# Mutating a minibinder against a Eubacteriales transcriptional repressor

The target is a transcriptional repressor from Eubacteriales, possibly a single domain of it.

Target sequence: MADEMLKAKELKTTCRREAILTVLRTAQKPLTAEEVYLAVLPNMHMSVSTAYRTLATLFEKEIVMKEVGQDGKAYFRLNDHRHCHILRCTGCGEVIELSGCPIEPLEKQWAEKTGYQITGHRLELSGLCPKCAAKKDEKPDDK

Starting binder: SRLRDEAIRNARVLRERYANSPELADRDFLAEFERNLRKALRTGSEKGFDQLVRNYGMFMRMKAQ

Co-folded model of the target and the binder:
């Protein structure tokens, strides 16, 4: 009933987001808002206002990045998450971002062994932050 | 109303800047904006004028600096 209508609206919004994200992923280069709008039309009808609003939302959520080109136009690209790995505390839920990629040496090693061009990976680490570790690290020192 | 007058001014700016734009999306936005402005003027819709003013601001932000 009312819940089914809300879910249908959410599915349409998700489809619009996915269409725009697919355009940006496929282009593998920054695009203007105009280029995004035109590229999405063959796969999904939407007004210019809807496309631009959706793109603005993706930028606000940091899913998409915006830069101004030398021609004065705004250019959009996917936020590159391949250089951002997270460490999550299982005790308190705190999340920190790790700089650098600890897997890069392993990727080189595997590329050499297999002949593959490694194009990506996913990494999320879990553990205990110093506060949570202090509380739980009683096992080895307890008398 | 102030929103009506602002929306009308916004339409003039859009037409002046983008009516001859080589970008189809600019011309599509202008056509959309003018169509909705005519509708809001016919109905006297303050909500319509408010939406037009908001859409103008969003468009200008997406065009860049």
């Amino acid at each position: 009933m009312a819940d089914e209508m809300l879910k249908a609206k959410e599915l349409k919004t998700t489809c619009r987001r996915e269409a725009i994200l697919t355009v940006l992923r496929t282009a593998q280069k920054p695009l203007t808002a105009e280029e995004v709008y035109l590229a999405v039309l063959p796969n999904m009808h939407m007004s210019v206002s809807t496309a631009y609003r959706t793109l603005a939302t993706l930028f606000e959520k940091e899913i998409v990045m915006k830069e101004v080109g030398q021609d004065g136009k705004a250019y959009f690209r996917l936020n590159d998450h391949r250089h951002c790995h997270i460490l999550r505390c299982t005790g308190c839920g705190e999340v920190i971002e790790l700089s650098g990629c600890p897997i890069e040496p392993l990727e080189k090693q595997w590329a050499e062994k297999t002949g593959y061009q490694i194009t990506g990976h996913r990494l999320e680490l879990s553990g205990l932050c110093p506060k949570c570790a202090a509380k739980k690290d009683e096992k080895p020192d307890d008398k | 109303s102030r929103l009506r007058d602002e929306a009308i001014r916004n339409a003039r700016v859009l037409r002046e800047r983008y009516a001859n734009s080589p970008e189809l999306a600019d011309r599509d936005f202008l056509a959309e904006f003018e169509r909705n402005l005519r509708k809001a003027l016919r109905t006297g819709s303050e909500k319509g004028f408010d939406q037009l003013v908001r859409n103008y601001g969003m468009f200008m932000r997406m065009k860049a600096q």

Nothing here has been measured: every structure and every effect on binding is a model's prediction.

## Helices 2 and 3 of the binder

Trial 1 makes Met62Pro in the binder, and the predicted bond with the target is far weaker than in the starting design. Met62, in helix 3, lies against target Tyr52, Ala56 and Phe76, whereas the variant cannot be placed with confidence. Proline probably both disturbs the helix and leaves this hydrophobic patch uncovered.

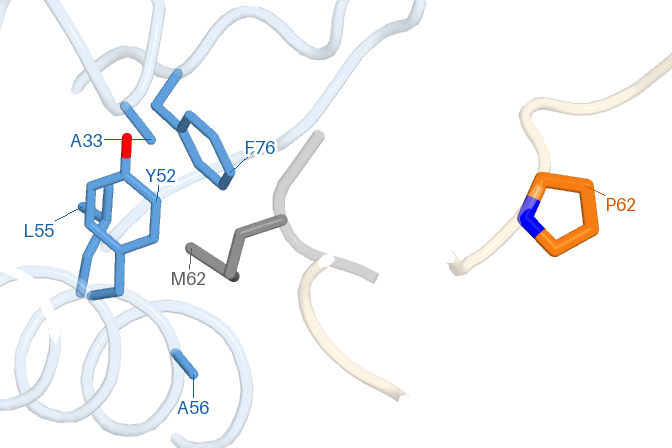
Met62Pro overlaid on the earlier pose near target Tyr52, Ala56 and Phe76, with the old side chain gray, the new one orange and target residues blue. Each close-up shows one of several predicted models, with close polar atoms joined by dashes; the text counts only contacts that most of the models share.

Carrying Glu32Leu, the binder in trial 2 is predicted to attach far less firmly. Glu32, in helix 2, hydrogen-bonds to both the backbone and side chain of target Ser49. Leucine's side chain can do neither, which may be why no reliable pose emerges.

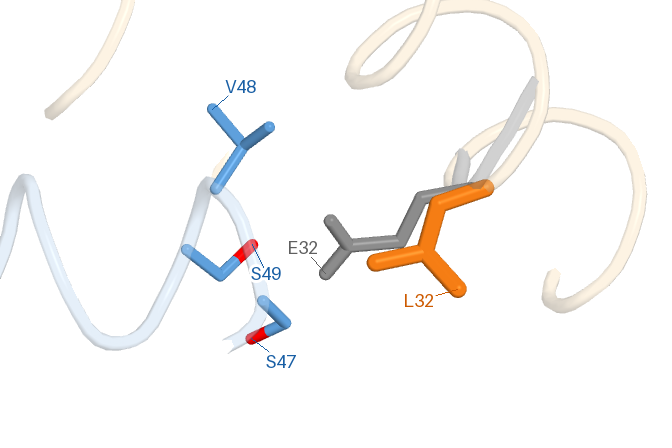
Glu32Leu overlaid on the earlier pose, beside target Ser47, Val48 and Ser49.

For Met58Asn in trial 3, predicted binding moves upward. This helix 3 position trades methionine's contacts with target Ser49 and Tyr52 for asparagine's with Arg53. Binder Phe29 and Asn55 now reach target Ser49, while binder Asp28 stops resting against target Tyr37. The shorter side chain may let the helices settle differently. This variant becomes the incumbent.

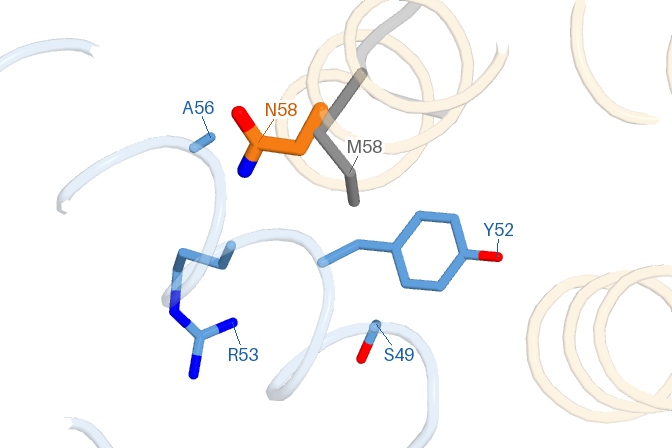
Met58Asn with target Ser49, Tyr52, Arg53 and Ala56.

Incorporating Ala64Gln in trial 4 leaves predicted affinity about the same. Alanine, in the binder's tail, only grazes target Gly72 and Ala74, and glutamine adds just a brush with Lys66. The extra length apparently finds little to hold, and Ala64 stays.

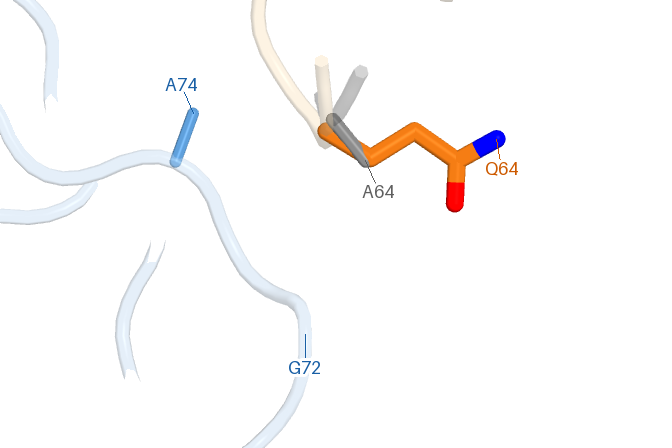
Ala64Gln beside target Gly72 and Ala74.

## Around target Tyr37, Val48 and Ser49

As a result of Leu24Ile and Asp28Leu together, trial 5 gains predicted affinity. Both sit in helix 2. Leu24 by now only skims target Leu38, whereas isoleucine rests on it and makes a backbone hydrogen bond to target Glu34. Position 28 gives up a hydrogen bond to target Tyr37 for nonpolar contact with Tyr37 and Val48. Better hydrophobic coverage is a plausible cause, though neither mutation can be credited alone. Both enter the incumbent.

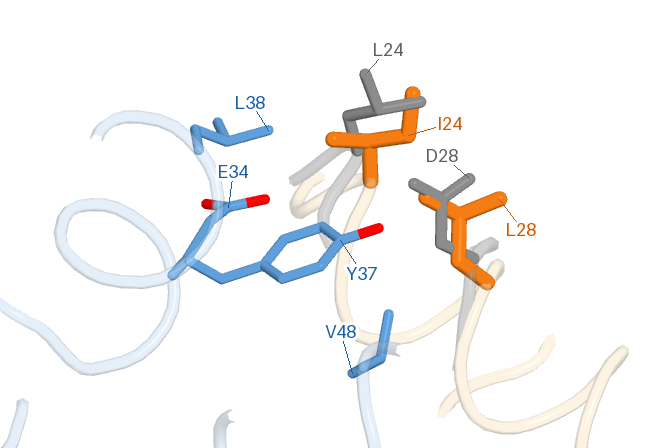
Leu24Ile and Asp28Leu with target Glu34, Tyr37, Leu38 and Val48.

In trial 6's Phe29Gln variant, the modelled bond is much weaker than in the incumbent. The helix 2 phenylalanine covers target Val48 and Ser49, while glutamine keeps only Val48. A flexible polar side chain seems a poor substitute for the ring's broad nonpolar face.

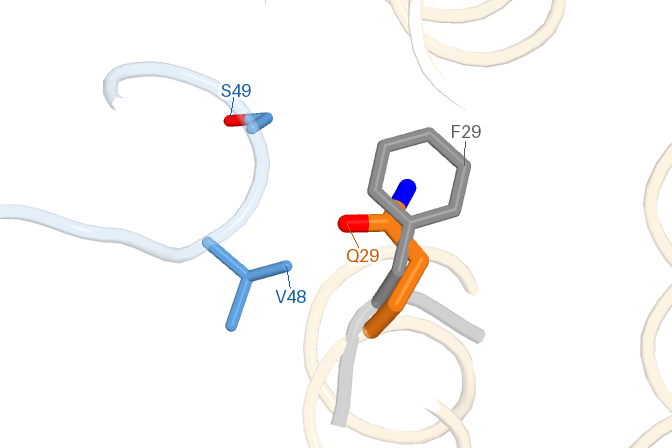
Phe29Gln beside target Val48 and Ser49.

With Glu23Lys and Asn55Trp, the binder in trial 7 is expected to hold far less firmly, and its pose is uncertain. Glu23, in the loop before helix 2, forms a salt bridge with target Lys73, despite lying against the like-charged target Glu34. Asn55, in helix 3, touches target Ser49. Lysine could repel Lys73 and tryptophan could crowd Ser49, but their effects cannot be separated.

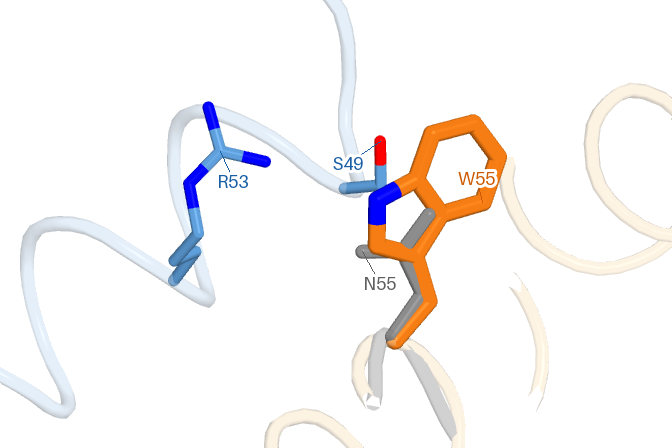
Asn55Trp overlaid on the earlier pose, near target Ser49 and Arg53.

Trial 8 makes the reversal Asn58Met, and predicted binding goes down. Asparagine now contacts target Arg53 and Ala56, whereas methionine contacts Tyr52 and Arg53. Binder Glu32 also loses its hydrogen bond to the backbone of target Ser49, and binder Asn55 loses touch with that serine. As in trial 3, the shorter residue seems to help its neighbours fit.

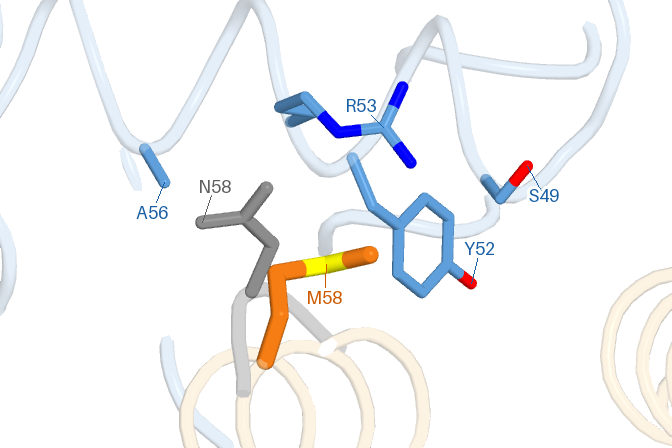
Asn58Met with target Ser49, Tyr52, Arg53 and Ala56.

Introducing Ile24Ser and Phe59Trp in trial 9 sharply reduces predicted affinity. Serine hardly reaches target Leu38 and lacks isoleucine's backbone hydrogen bond to target Glu34. In helix 3, tryptophan keeps phenylalanine's contact with target Tyr52 and adds Val48, while binder Leu28 comes away from target Tyr37. Either the smaller side chain or the larger ring could be unseating helix 2.

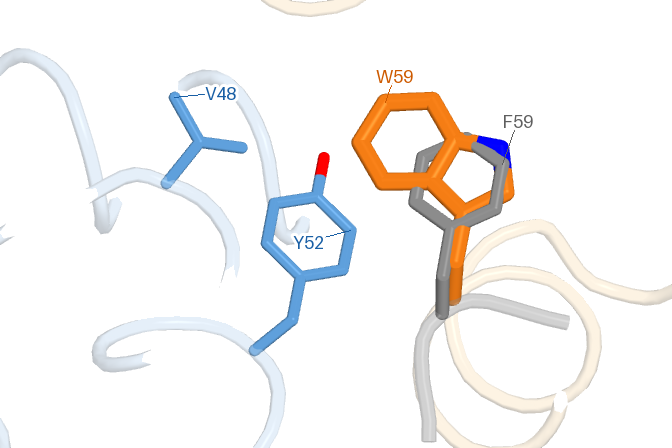
Phe59Trp beside target Val48 and Tyr52.

With Asn55Leu in trial 10, much predicted affinity is lost. Both side chains touch target Ser49, so the contacts do not explain the drop. A polar residue may simply suit this spot, where the starting design hydrogen-bonds to target Arg53.

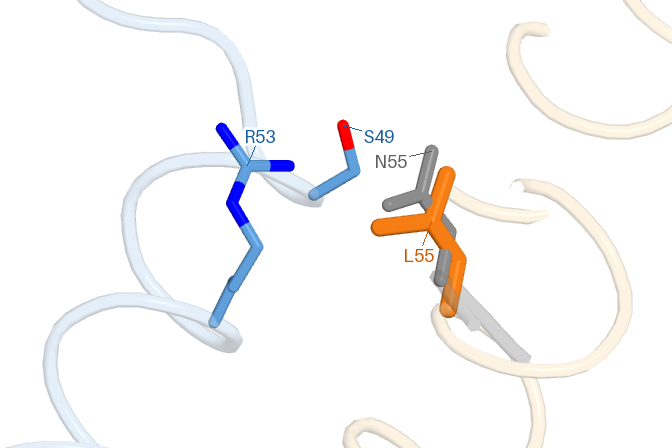
Asn55Leu near target Ser49 and Arg53.

## Target Glu34 and the surface around Tyr52

In the Ala25Glu variant of trial 11, the computed bond is far weaker, with no dependable pose. Ala25, early in helix 2, sits against target Glu34 and hydrogen-bonds to it through the backbone. Glutamate would bring both bulk and a repelling charge into this close approach.

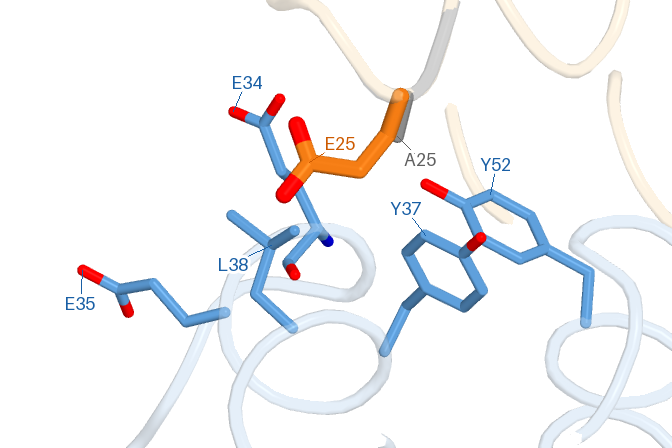
Ala25Glu overlaid on the earlier pose, near target Glu34, Glu35, Tyr37 and Leu38.

Carrying Met62Trp, the binder in trial 12 is predicted to attach much less firmly. Methionine now nestles among target Tyr52, Leu55, Ala56 and Phe76, while the tryptophan variant has no trustworthy placement. Taken with the proline result, this suggests a pocket suited to a slender, flexible hydrophobic chain.

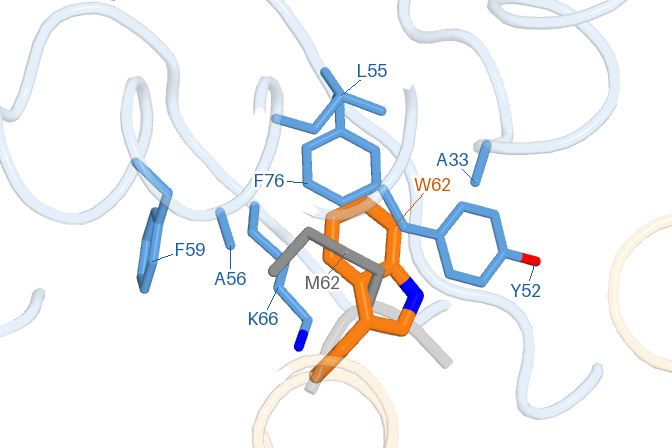
Met62Trp with target Ala33, Tyr52, Leu55, Ala56 and Phe76.

For Glu32Asp in trial 13, the direction of predicted binding is downward. Glutamate hydrogen-bonds to the backbone of target Val48 and Ser49 and to the serine's side chain. Aspartate, one carbon shorter, scarcely meets Ser49. Since leucine also scores poorly here, the position appears to need both reach and hydrogen-bond acceptors.

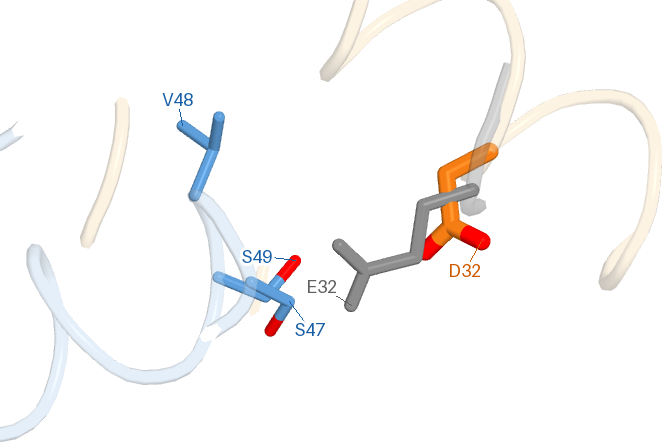
Glu32Asp beside target Ser47, Val48 and Ser49.

Incorporating Asn58Glu in trial 14 lowers expected affinity. Glutamate keeps the contact with target Arg53, but forms no salt bridge with it and loses target Ala56. Like methionine, it is longer than asparagine, so fit probably matters more here than opposite charge.

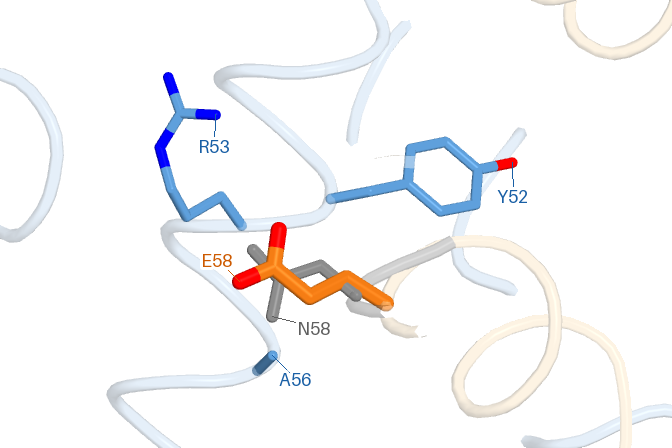
Asn58Glu near target Tyr52, Arg53 and Ala56.

As a result of Arg61Gln, trial 15 gains predicted affinity. This helix 3 position keeps its backbone hydrogen bond to target Lys66, and binder Met62 adds a contact with target Ala33. Removing a positive charge near the lysine may let the methionine settle deeper. The mutation joins the incumbent.

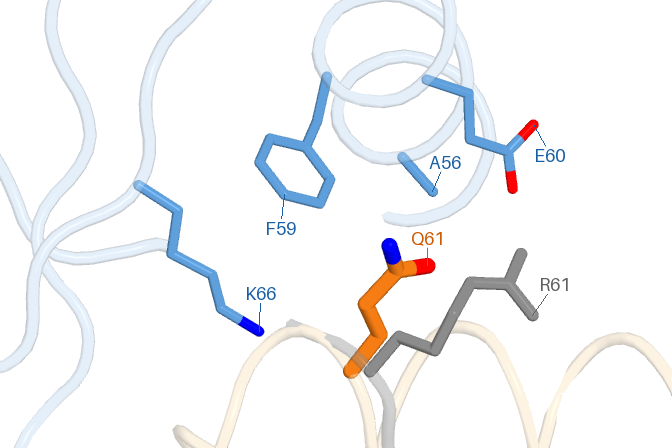
Arg61Gln with target Ala56, Phe59, Glu60 and Lys66.

## Behind and beside the contact face

In trial 16's Ala11Leu variant, the predicted bond is far weaker than in the incumbent. Neither residue at this helix 1 position steadily touches the target, yet binder Met62 loses target Ala33 and binder Ala64 loses target Ala74. The effect looks indirect, perhaps because leucine shifts the binder's helices against one another.

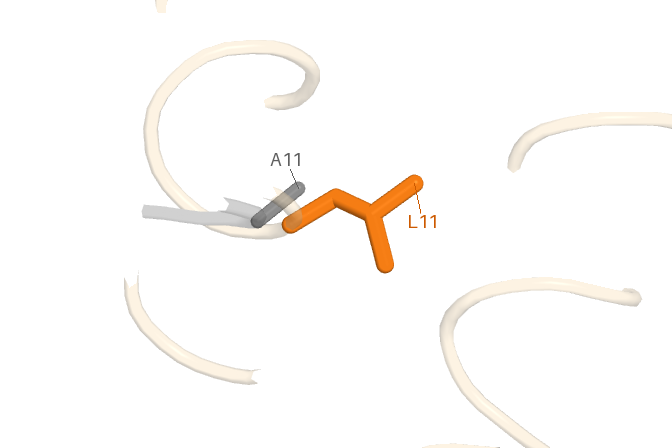
Ala11Leu, with no target residue close enough to draw.

Carrying Asn10Asp, the binder in trial 17 is expected to attach about as firmly as the incumbent. Neither side chain at this helix 1 position makes lasting contact with the target, so the added charge probably has little to act on. Asn10 stays.

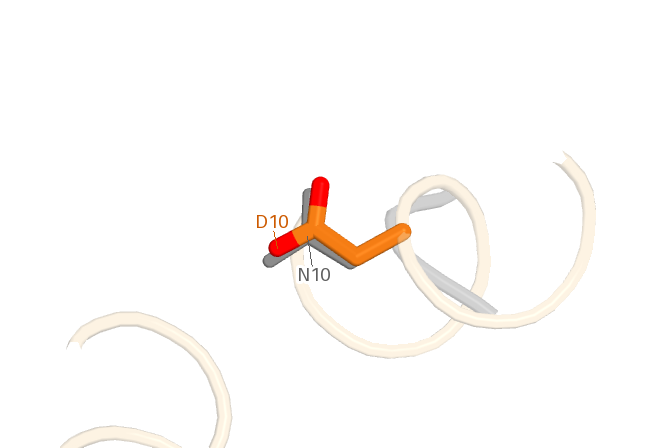
Asn10Asp, with no target residue near enough to show.

For Glu23His with Ala25Tyr in trial 18, predicted binding falls steeply and the pose is in doubt. Histidine cannot replace the acid in the salt bridge with target Lys73, and tyrosine puts a large ring where alanine fits against target Glu34. Crowding would agree with trial 11, but either mutation could be responsible.

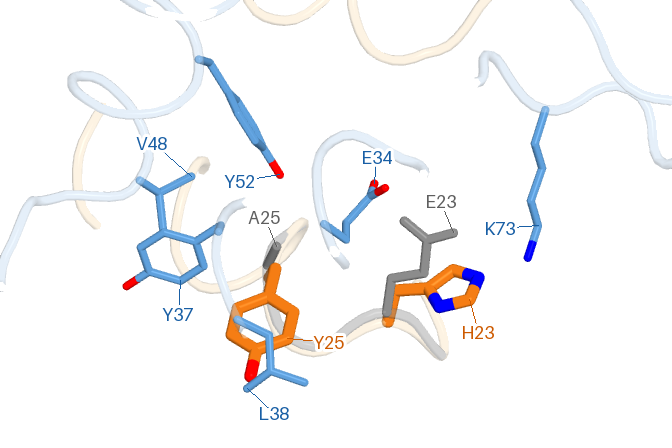
Glu23His and Ala25Tyr overlaid on the earlier pose, near target Glu34, Tyr37, Leu38 and Lys73.

Incorporating Gly57Glu in trial 19 does little to alter predicted affinity. This helix 3 position has no steady target contact before or after. Binder Ala64 picks up contacts with target Val68 and Lys73, without evident benefit, and the incumbent stands.

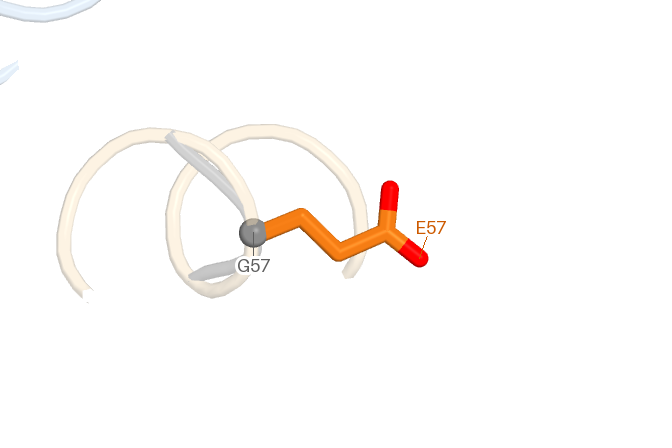
Gly57Glu, with no target residue within drawing range.

## What the target wants from a binder

The best design is the trial 15 variant, carrying Leu24Ile, Asp28Leu, Met58Asn and Arg61Gln. It is predicted to bind far better than the starting design, with a confidently modelled interface.

Final binder: SRLRDEAIRNARVLRERYANSPEIADRLFLAEFERNLRKALRTGSEKGFDQLVRNYGNFMQMKAQ

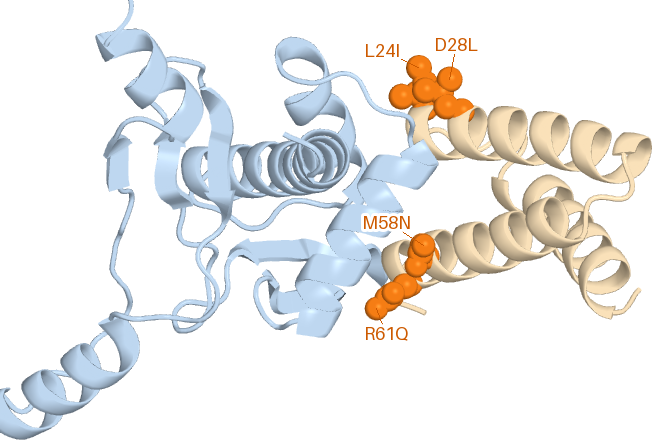
The final complex, with the target pale blue, the binder pale orange and side chains that differ from the start as orange spheres.

Along binder helix 2, the predictions favor hydrophobic Ile24, Leu28 and Phe29 over target Leu38, Tyr37 and Val48, with the first two tested only in paired mutations. They favor a small Ala25 against target Glu34, and the full reach of Glu32 for hydrogen bonding to target Ser49.

Along helix 3, they favor flexible Met62 in the pocket of target Ala33, Tyr52, Leu55, Ala56 and Phe76. Short, polar asparagines suit positions 55 and 58, and neutral Gln61 does better than arginine near target Lys66. Binder Glu23, paired with target Lys73, and binder Phe59, against target Tyr52, seem worth keeping, though neither is changed alone.

The predictions argue against proline or tryptophan at binder position 62, glutamate or probably other bulk at 25, glutamine at 29, leucine or aspartate at 32, leucine at 55 and longer side chains at 58. Binder Ala11 appears best kept small even though it lies away from the target, while the mutations tried at 10, 57 and 64 make little predicted difference.